Client: Which surface of the target does this minibinder cover?

Consultant: A helical face of a metal-sensitive transcriptional repressor from Gammaproteobacteria, with a hydrophobic stretch beside a cluster of charged residues. Two binder helices lie across it. All structures and binding outcomes here are computed, not measured.

Client: The target sequence is: MTTDWDKKRKGLISRLRRVEGQLRGIQKMMEEEQDCERVAQQLSAARKALDKTFFETMACAMQQELAKADGEDPAMQSSAKRDEQIQHITALLTKYG

The starting binder is: SAPTPSQRELGRLLRRNDARVRRNIAEVRASGLGSGNPEEDEAEDAEILSTIAYTYRVYVDPQ

Predicted structure:
Amino acid sequence: MTTDWDKKRKGLISRLRRVEGQLRGIQKMMEEEQDCERVAQQLSAARKALDKTFFETMACAMQQELAKADGEDPAMQSSAKRDEQIQHITALLTKYG
Amino acid sequence: SAPTPSQRELGRLLRRNDARVRRNIAEVRASGLGSGNPEEDEAEDAEILSTIAYTYRVYVDPQ
């Protein structure tokens, strides 16, 4: 149960809190009637920061799948097992990537 | 031997995501929009990219 995910989760929460701060600043700019281009610049920054958080989360999910493979005896590993792992990562990337 | 259709599809998705990650890294660096700690940003970027590359080697093109 304690995994690399627990450590990663704390870092991801910190990054998300930074994005929240960026979004609150953007709300304030809108309330102060800043022009659309200035608002778009700040939204673009928040979007890029959020995209990076997403990629880090996806990498963590892939690392968890890889860890399952590392513990198996190659002589006992079936092609059906490897194909299942390929399909799992493929589905993850297809649905969310 | 030749890659299976499942391996080819995963490879395509991994290459697409590698390109998306590299574009995001470049945009963040060009815009100065990192976390405020360049060393942490660099380590996170490297970890994401190395995970994609290693997944490719394990499942798509083992060498």
């Amino acid at each position: 149960m304690t995994t690399d995910w627990d450590k990663k989760r704390k870092g991801l929460i910190s990054r998300l809190r930074r994005v929240e701060g960026q979004l609150r600043g953007i709300q304030k700019m809108m309330e102060e009637e800043q022009d659309c281009e200035r608002v778009a610049q700040q939204l673009s920054a928040a979007r890029k920061a959020l995209d990076k958080t997403f990629f880090e989360t996806m990498a963590c999910a892939m690392q968890q799948e890889l860890a399952k493979a590392d513990g198996e005896d190659p002589a006992m590993q079936s092609s059906a097992k490897r194909d299942e792992q390929i399909q799992h990562i493929t589905a993850l990337l297809t649905k969310y990537g | 031997s030749a890659p299976t259709p499942s391996q080819r599809e995963l490879g395509r998705l991994l290459r697409r995501n590698d390109a998306r990650v590299r574009r995001n890294i470049a945009e963040v660096r060009a815009s100065g929009l990192g976390s405020g700690n360049p060393e942490e940003d660099e380590a996170e970027d490297a970890e994401i990219l190395s995970t994609i590359a290693y997944t490719y080697r394990v499942y798509v093109d083992p060498q």

What about E27K, where binder Glu27 in the first helix rests against target Lys48?

Consultant: Predicted binding is about the same, so the start remains the working design. Lysine keeps the contact, suggesting that charge matters little here.

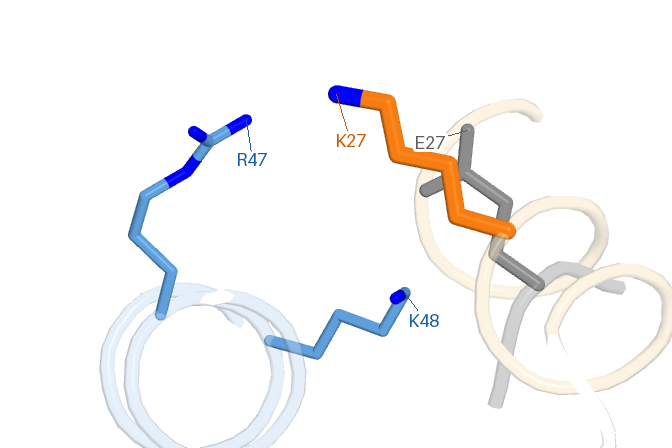
E27K beside target Arg47 and Lys48, with the old side chain gray, the new one orange and target residues blue. The close-ups each come from a single predicted structure, whose polar contacts are dashed; only those that persist from model to model count as bonds in the text.

Client: And L14V+I48R? Binder Leu14 touches target Leu93, while Ile48, in the binder's second helix, meets target Phe55, Glu56 and Ala59.

Consultant: This variant is predicted to bind far worse and is dropped. It has no reliable modelled placement, so contacts cannot explain the loss.

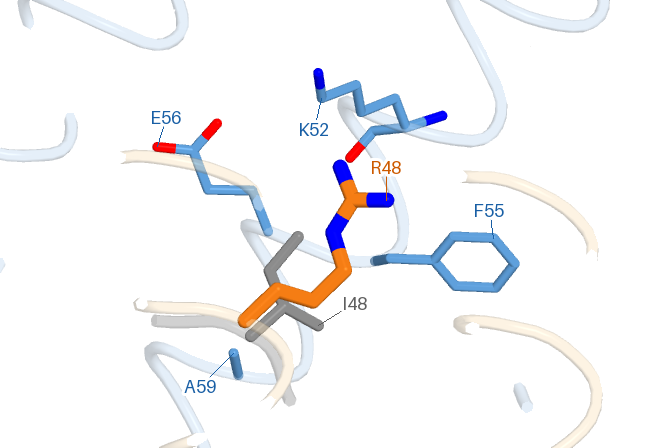
I48R, overlaid on the earlier design's pose, near target Lys52, Phe55, Glu56 and Ala59.

Client: What does V28T do? Binder Val28 only grazes target Lys48.

Consultant: Predicted binding is stronger, and this becomes the working design. Threonine is just as peripheral, but binder Leu14 now reaches target Met62, and binder Asn17 reaches target Leu93. The benefit may be an indirect shift in packing.

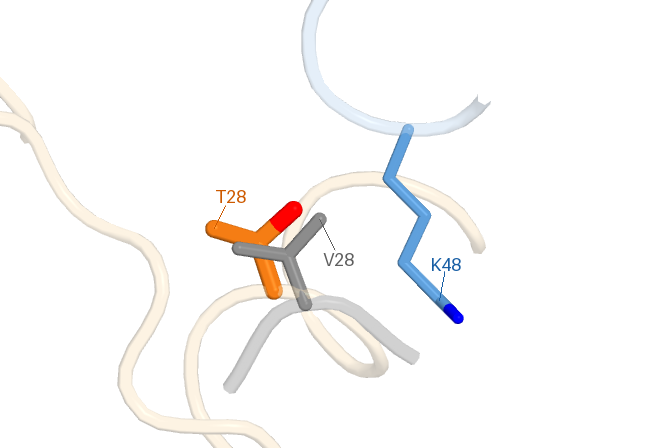
V28T beside target Lys48.

Client: How about D41W, in the second helix? The aspartate brushes target Lys52.

Consultant: The prediction hardly moves, so the aspartate stays. Tryptophan finds no consistent partner, and its bulk presumably goes unused.

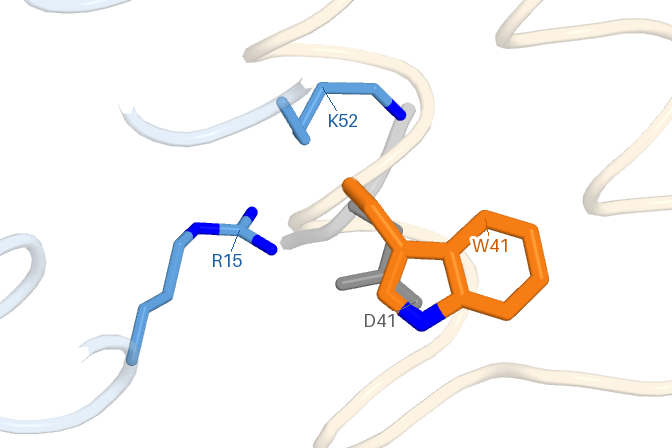
D41W with target Arg15 and Lys52.

Client: Take E9N+N17M, both in the first helix. Binder Glu9 skims target Thr90, and binder Asn17 touches target Leu93.

Consultant: The pair is predicted to bind better, and both edits are kept. Binder Asn9 remains marginal, while Met17 lies against target Phe55, Met58 and Met62; binder Leu14 loses target Met62. Filling that hydrophobic patch may help, as may removing the glutamate's charge, but the effects cannot be separated.

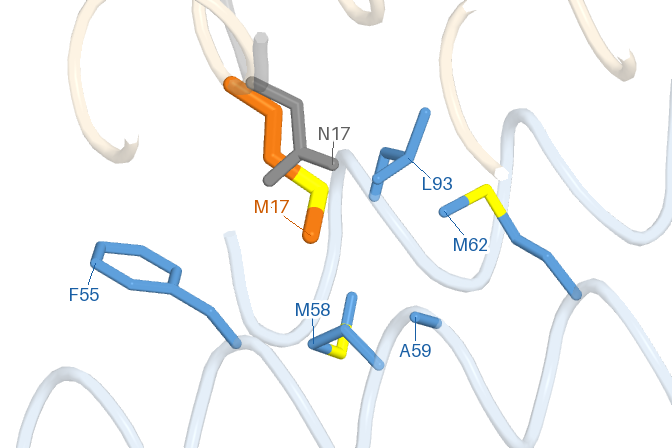
N17M among target Phe55, Met58, Met62 and Leu93.

Client: Then M17Q+S35D? It replaces that methionine, along with a loop serine in faint contact with target Arg18.

Consultant: Predicted binding holds level, and neither edit is adopted. Binder Gln17 touches target Phe55 and Leu93, and the aspartate stays at the fringe. Methionine itself seems dispensable, perhaps because glutamine has similar reach.

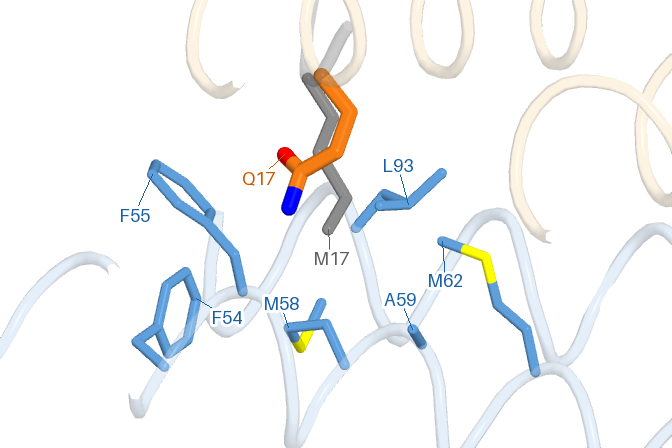
M17Q among target Phe55, Met58, Met62 and Leu93.

Client: What of L10I+I48Q? Binder Leu10 sits on target Ile86 and Ile89, and binder Ile48 on target Phe55 and Glu56.

Consultant: Predicted binding is much weaker, so the working design stands. Both new residues keep those partners, and glutamine hydrogen-bonds to the backbone of target Phe55. However, binder Met17 loses that phenylalanine, and binder Glu44 loses its salt bridge to target Lys52. A polar amide may suit this patch poorly, though either edit could contribute.

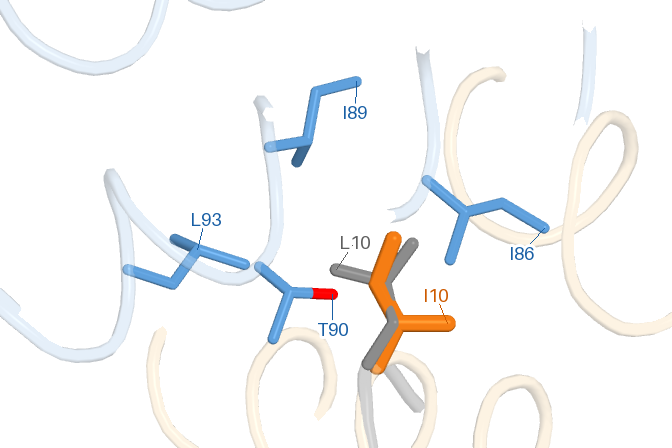
L10I against target Ile86, Ile89, Thr90 and Leu93.

Client: And D41Y+V58M? Binder Asp41 grazes target Lys52. Binder Val58 touches target Leu66 and Pro74, with a backbone hydrogen bond to Arg82.

Consultant: There is little predicted change, and neither is kept. Tyrosine gains packing and a backbone hydrogen bond with target Lys52, while methionine gives up target Leu66. Gains and losses may cancel.

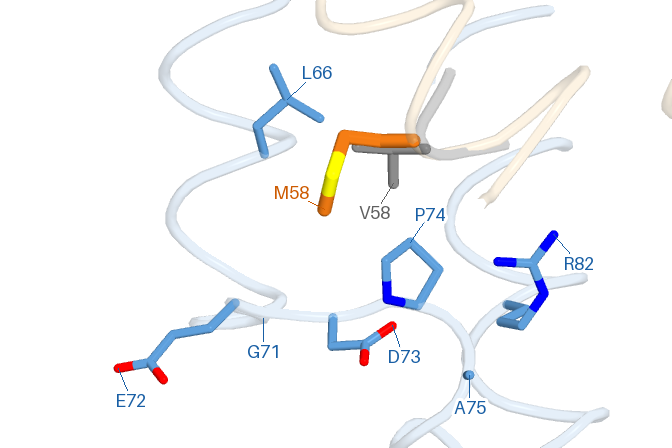
V58M near target Leu66, Pro74 and Arg82.

Client: How does L10Y+N24Y fare? Binder Leu10 contacts the two target isoleucines, and binder Asn24 touches target Phe55 and hydrogen-bonds to the backbone of Lys48.

Consultant: It is predicted to bind worse and is set aside. Binder Tyr10 adds target Leu93, and Tyr24 spreads over target Lys48, Asp51, Lys52 and Phe55 without the hydrogen bond. Binder Met17 loses target Met58 and Met62, so the larger rings may displace the helix.

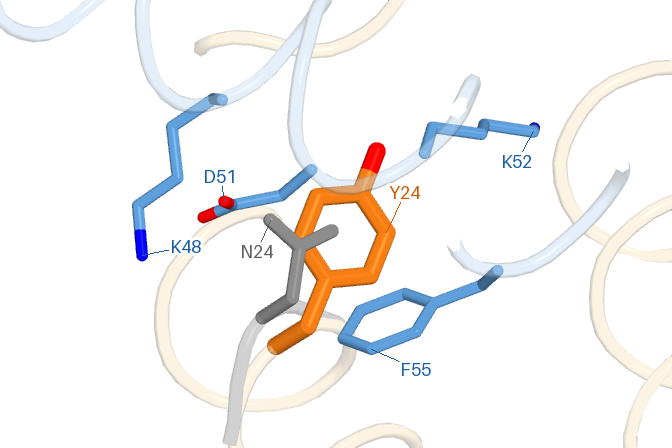
N24Y beside target Lys48, Asp51, Lys52 and Phe55.

Client: Consider N9Y+Y59L. Binder Asn9 scarcely reaches target Thr90. Binder Tyr59 meets target Leu66, Gln85, Ile86 and Ile89, hydrogen-bonding to the glutamine.

Consultant: Predicted binding is stronger, and both edits join the working design. Binder Tyr9 lies on target Thr90 and Thr94, and binder Leu59 fits against target Leu66, Arg82, Gln85 and Ile86. Binder Leu13 and Thr55 gain contacts too. Better packing may outweigh the lost hydrogen bonding, though neither edit earns the credit alone.

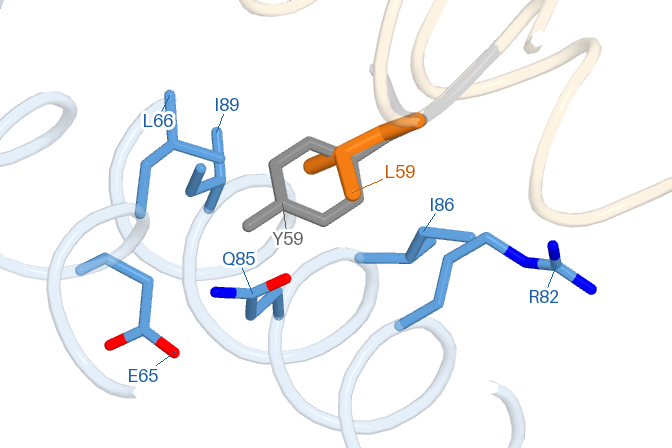
Y59L among target Leu66, Arg82, Gln85, Ile86 and Ile89.

Client: What about D45W+I48R? Binder Asp45 forms a salt bridge with target Lys52, and binder Ile48 still covers target Phe55 and Glu56.

Consultant: The variant is predicted to bind far worse and is discarded. Arginine pairs with target Glu56, but tryptophan forfeits the lysine bridge, and the first helix loses contacts with target Phe55 and Thr94. The new charge pair apparently cannot make up for those losses.

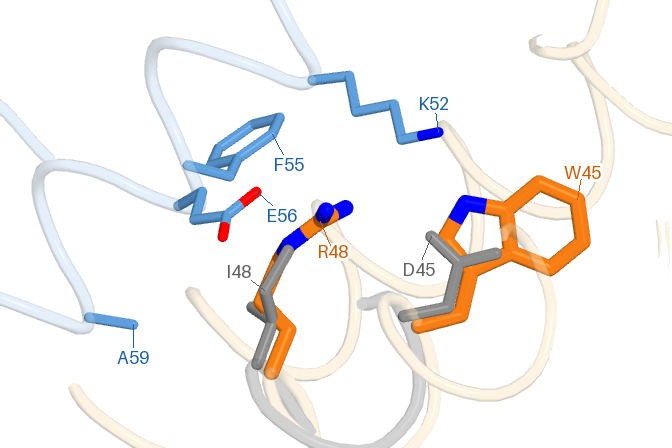
D45W+I48R with target Lys52, Phe55, Glu56 and Ala59.

Client: And N24H+L33E? Binder Asn24 bonds to the backbone of target Lys48, and Leu33 in the binder's loop touches target Ala45.

Consultant: Predicted binding is comparable, so nothing carries forward. Histidine rests on target Lys48, Lys52 and Phe55, and glutamate adds a salt bridge to target Lys48. Lost first-helix contacts with target Thr94 and Met62 may offset this.

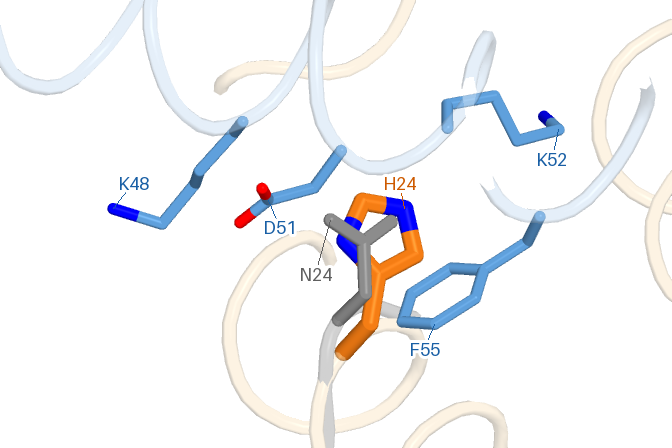
N24H near target Lys48, Asp51, Lys52 and Phe55.

Client: What happens with V21N+E27D? Binder Val21 touches target Phe55, and binder Glu27 touches target Lys48.

Consultant: Weaker predicted binding rules the pair out. Both contacts persist, so they explain little, although binder Leu13 loses target Thr94. Polar asparagine may be a poorer neighbour for the aromatic ring.

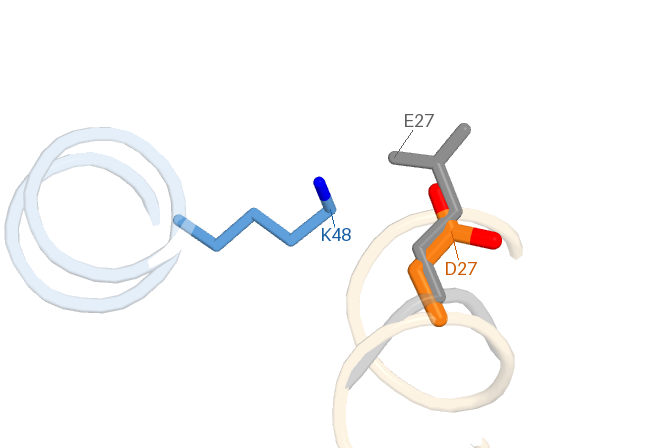
E27D beside target Lys48.

Client: How about L10I+E27Q? The leucine meets target Ile86 and Ile89, and the glutamate meets target Lys48.

Consultant: It is predicted to bind about as well, leaving the working design in place. Both replacements keep their partners. Since isoleucine seems tolerated here, I48Q is the likelier cause of the loss with L10I+I48Q.

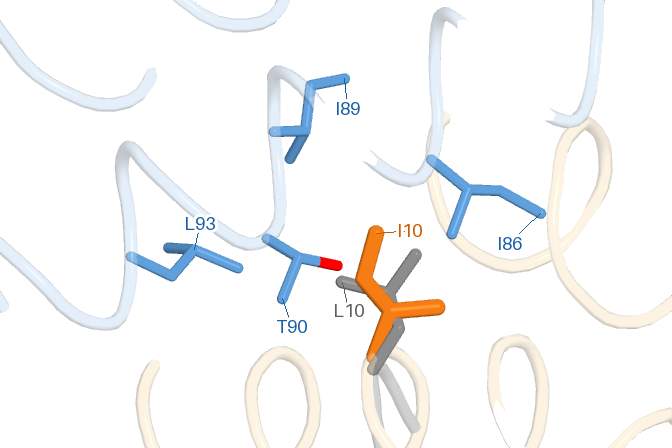
L10I with target Ile86, Ile89, Thr90 and Leu93.

Client: And E47W, where binder Glu47 forms a salt bridge with target Lys8?

Consultant: Predicted binding is essentially unchanged, and glutamate stays. Tryptophan spreads across target Lys8, Glu56, Ala59, Cys60 and Gln63, perhaps just repaying the lost bridge.

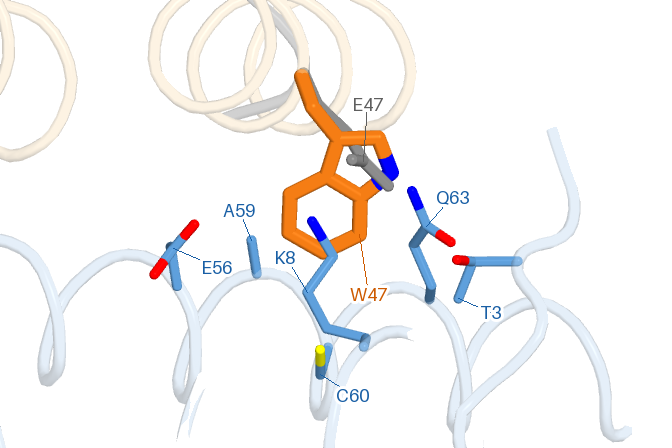
E47W among target Lys8, Glu56, Ala59, Cys60 and Gln63.

Client: What of E40D? Binder Glu40 has no lasting contact with the target.

Consultant: The prediction stays level, and the edit is left out. Aspartate has no partner either, which probably explains it.

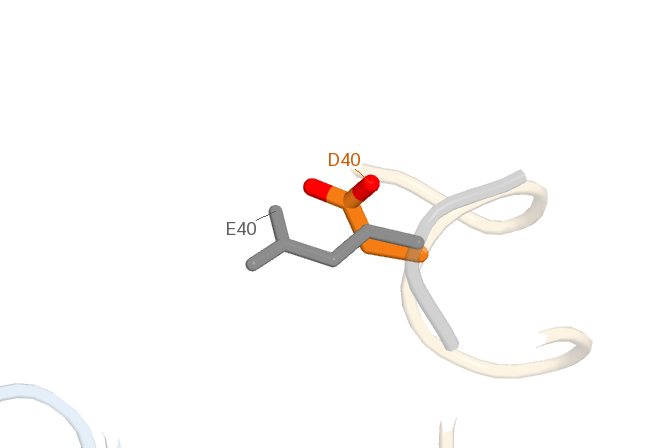
E40D, with no target residue close enough to draw.

Client: Take E44G+I48E. Binder Glu44 bridges to target Arg15 and Lys52 near Glu56, and binder Ile48 lies on target Phe55 and Glu56.

Consultant: This variant is predicted to bind worse and is not kept. Glycine loses both bridges. Binder Glu48 leaves target Phe55 and, despite a backbone hydrogen bond, puts a like charge beside target Glu56. Either change could be costly.

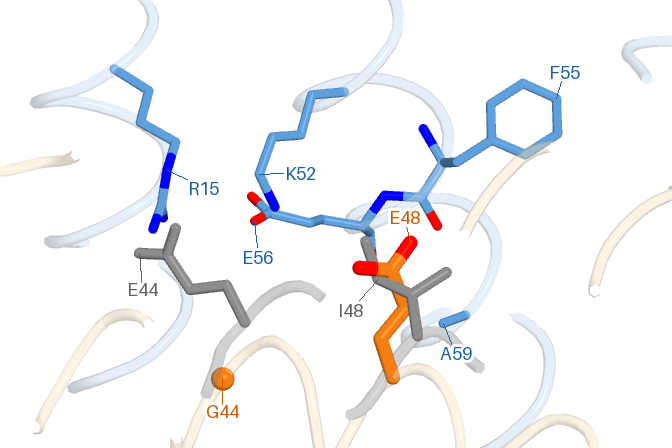
E44G+I48E near target Arg15, Lys52, Phe55 and Glu56.

Client: And L14D+L59M? Binder Leu14 touches target Leu93, and binder Leu59 meets target Leu66, Arg82, Gln85 and Ile86.

Consultant: Predicted binding is far weaker, so both leucines stay. Aspartate only skims target Met62 and Leu93, while methionine keeps the old partners except target Arg82. A charge facing hydrophobic surface is the likelier problem.

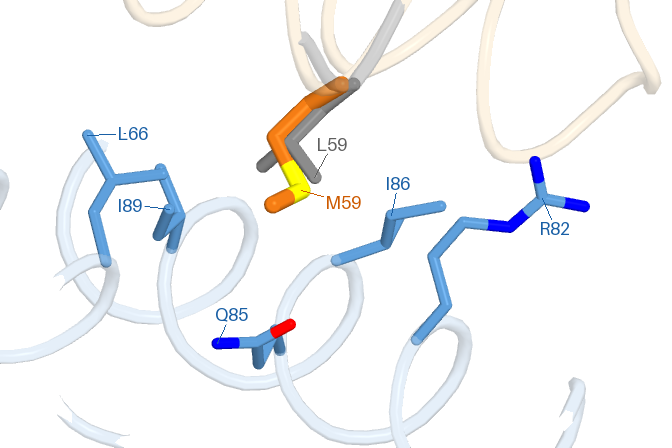
L59M among target Leu66, Arg82, Gln85 and Ile86.

Client: Which design ranks highest overall?

Consultant: The one carrying E9Y+N17M+V28T+Y59L, predicted to bind far better than the start. Its sequence is: SAPTPSQRYLGRLLRRMDARVRRNIAETRASGLGSGNPEEDEAEDAEILSTIAYTYRVLVDPQ

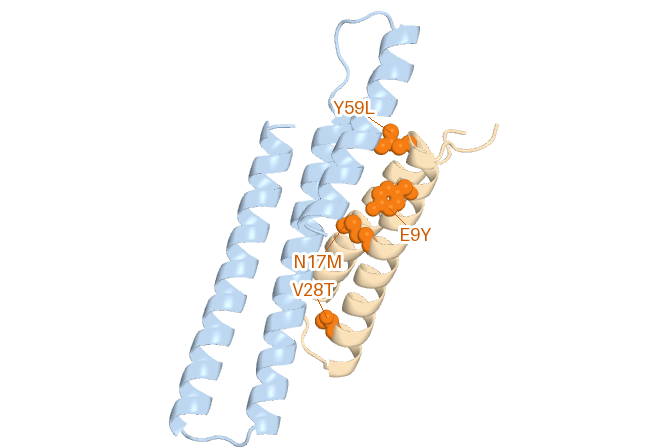
The final complex, with the target pale blue, the binder pale orange and side chains that differ from the start as orange spheres.

Client: So what does this target want from a binder?

Consultant: The predictions favor nonpolar packing along target Phe55, Met62, Leu66, Ile86, Ile89 and Leu93. On the binder, that means leucine or isoleucine at 10, plus Leu13, Leu14, Val21 and Ile48, and a long, uncharged side chain at 17. They also favor binder Thr28, and Tyr9 together with Leu59. At the charged edge, binder Asp41, Glu44 and Asp45 complement target Lys52 and Arg15.

Variants with polar or charged residues at binder positions 14, 21 or 48 are all predicted to bind worse, though each carries a second edit. Those substitutions look best avoided, as do paired tyrosines at 10 and 24. Binder positions 27, 40, 41 and 47 appear more forgiving, but added bulk at 41 or 47 brings no predicted gain.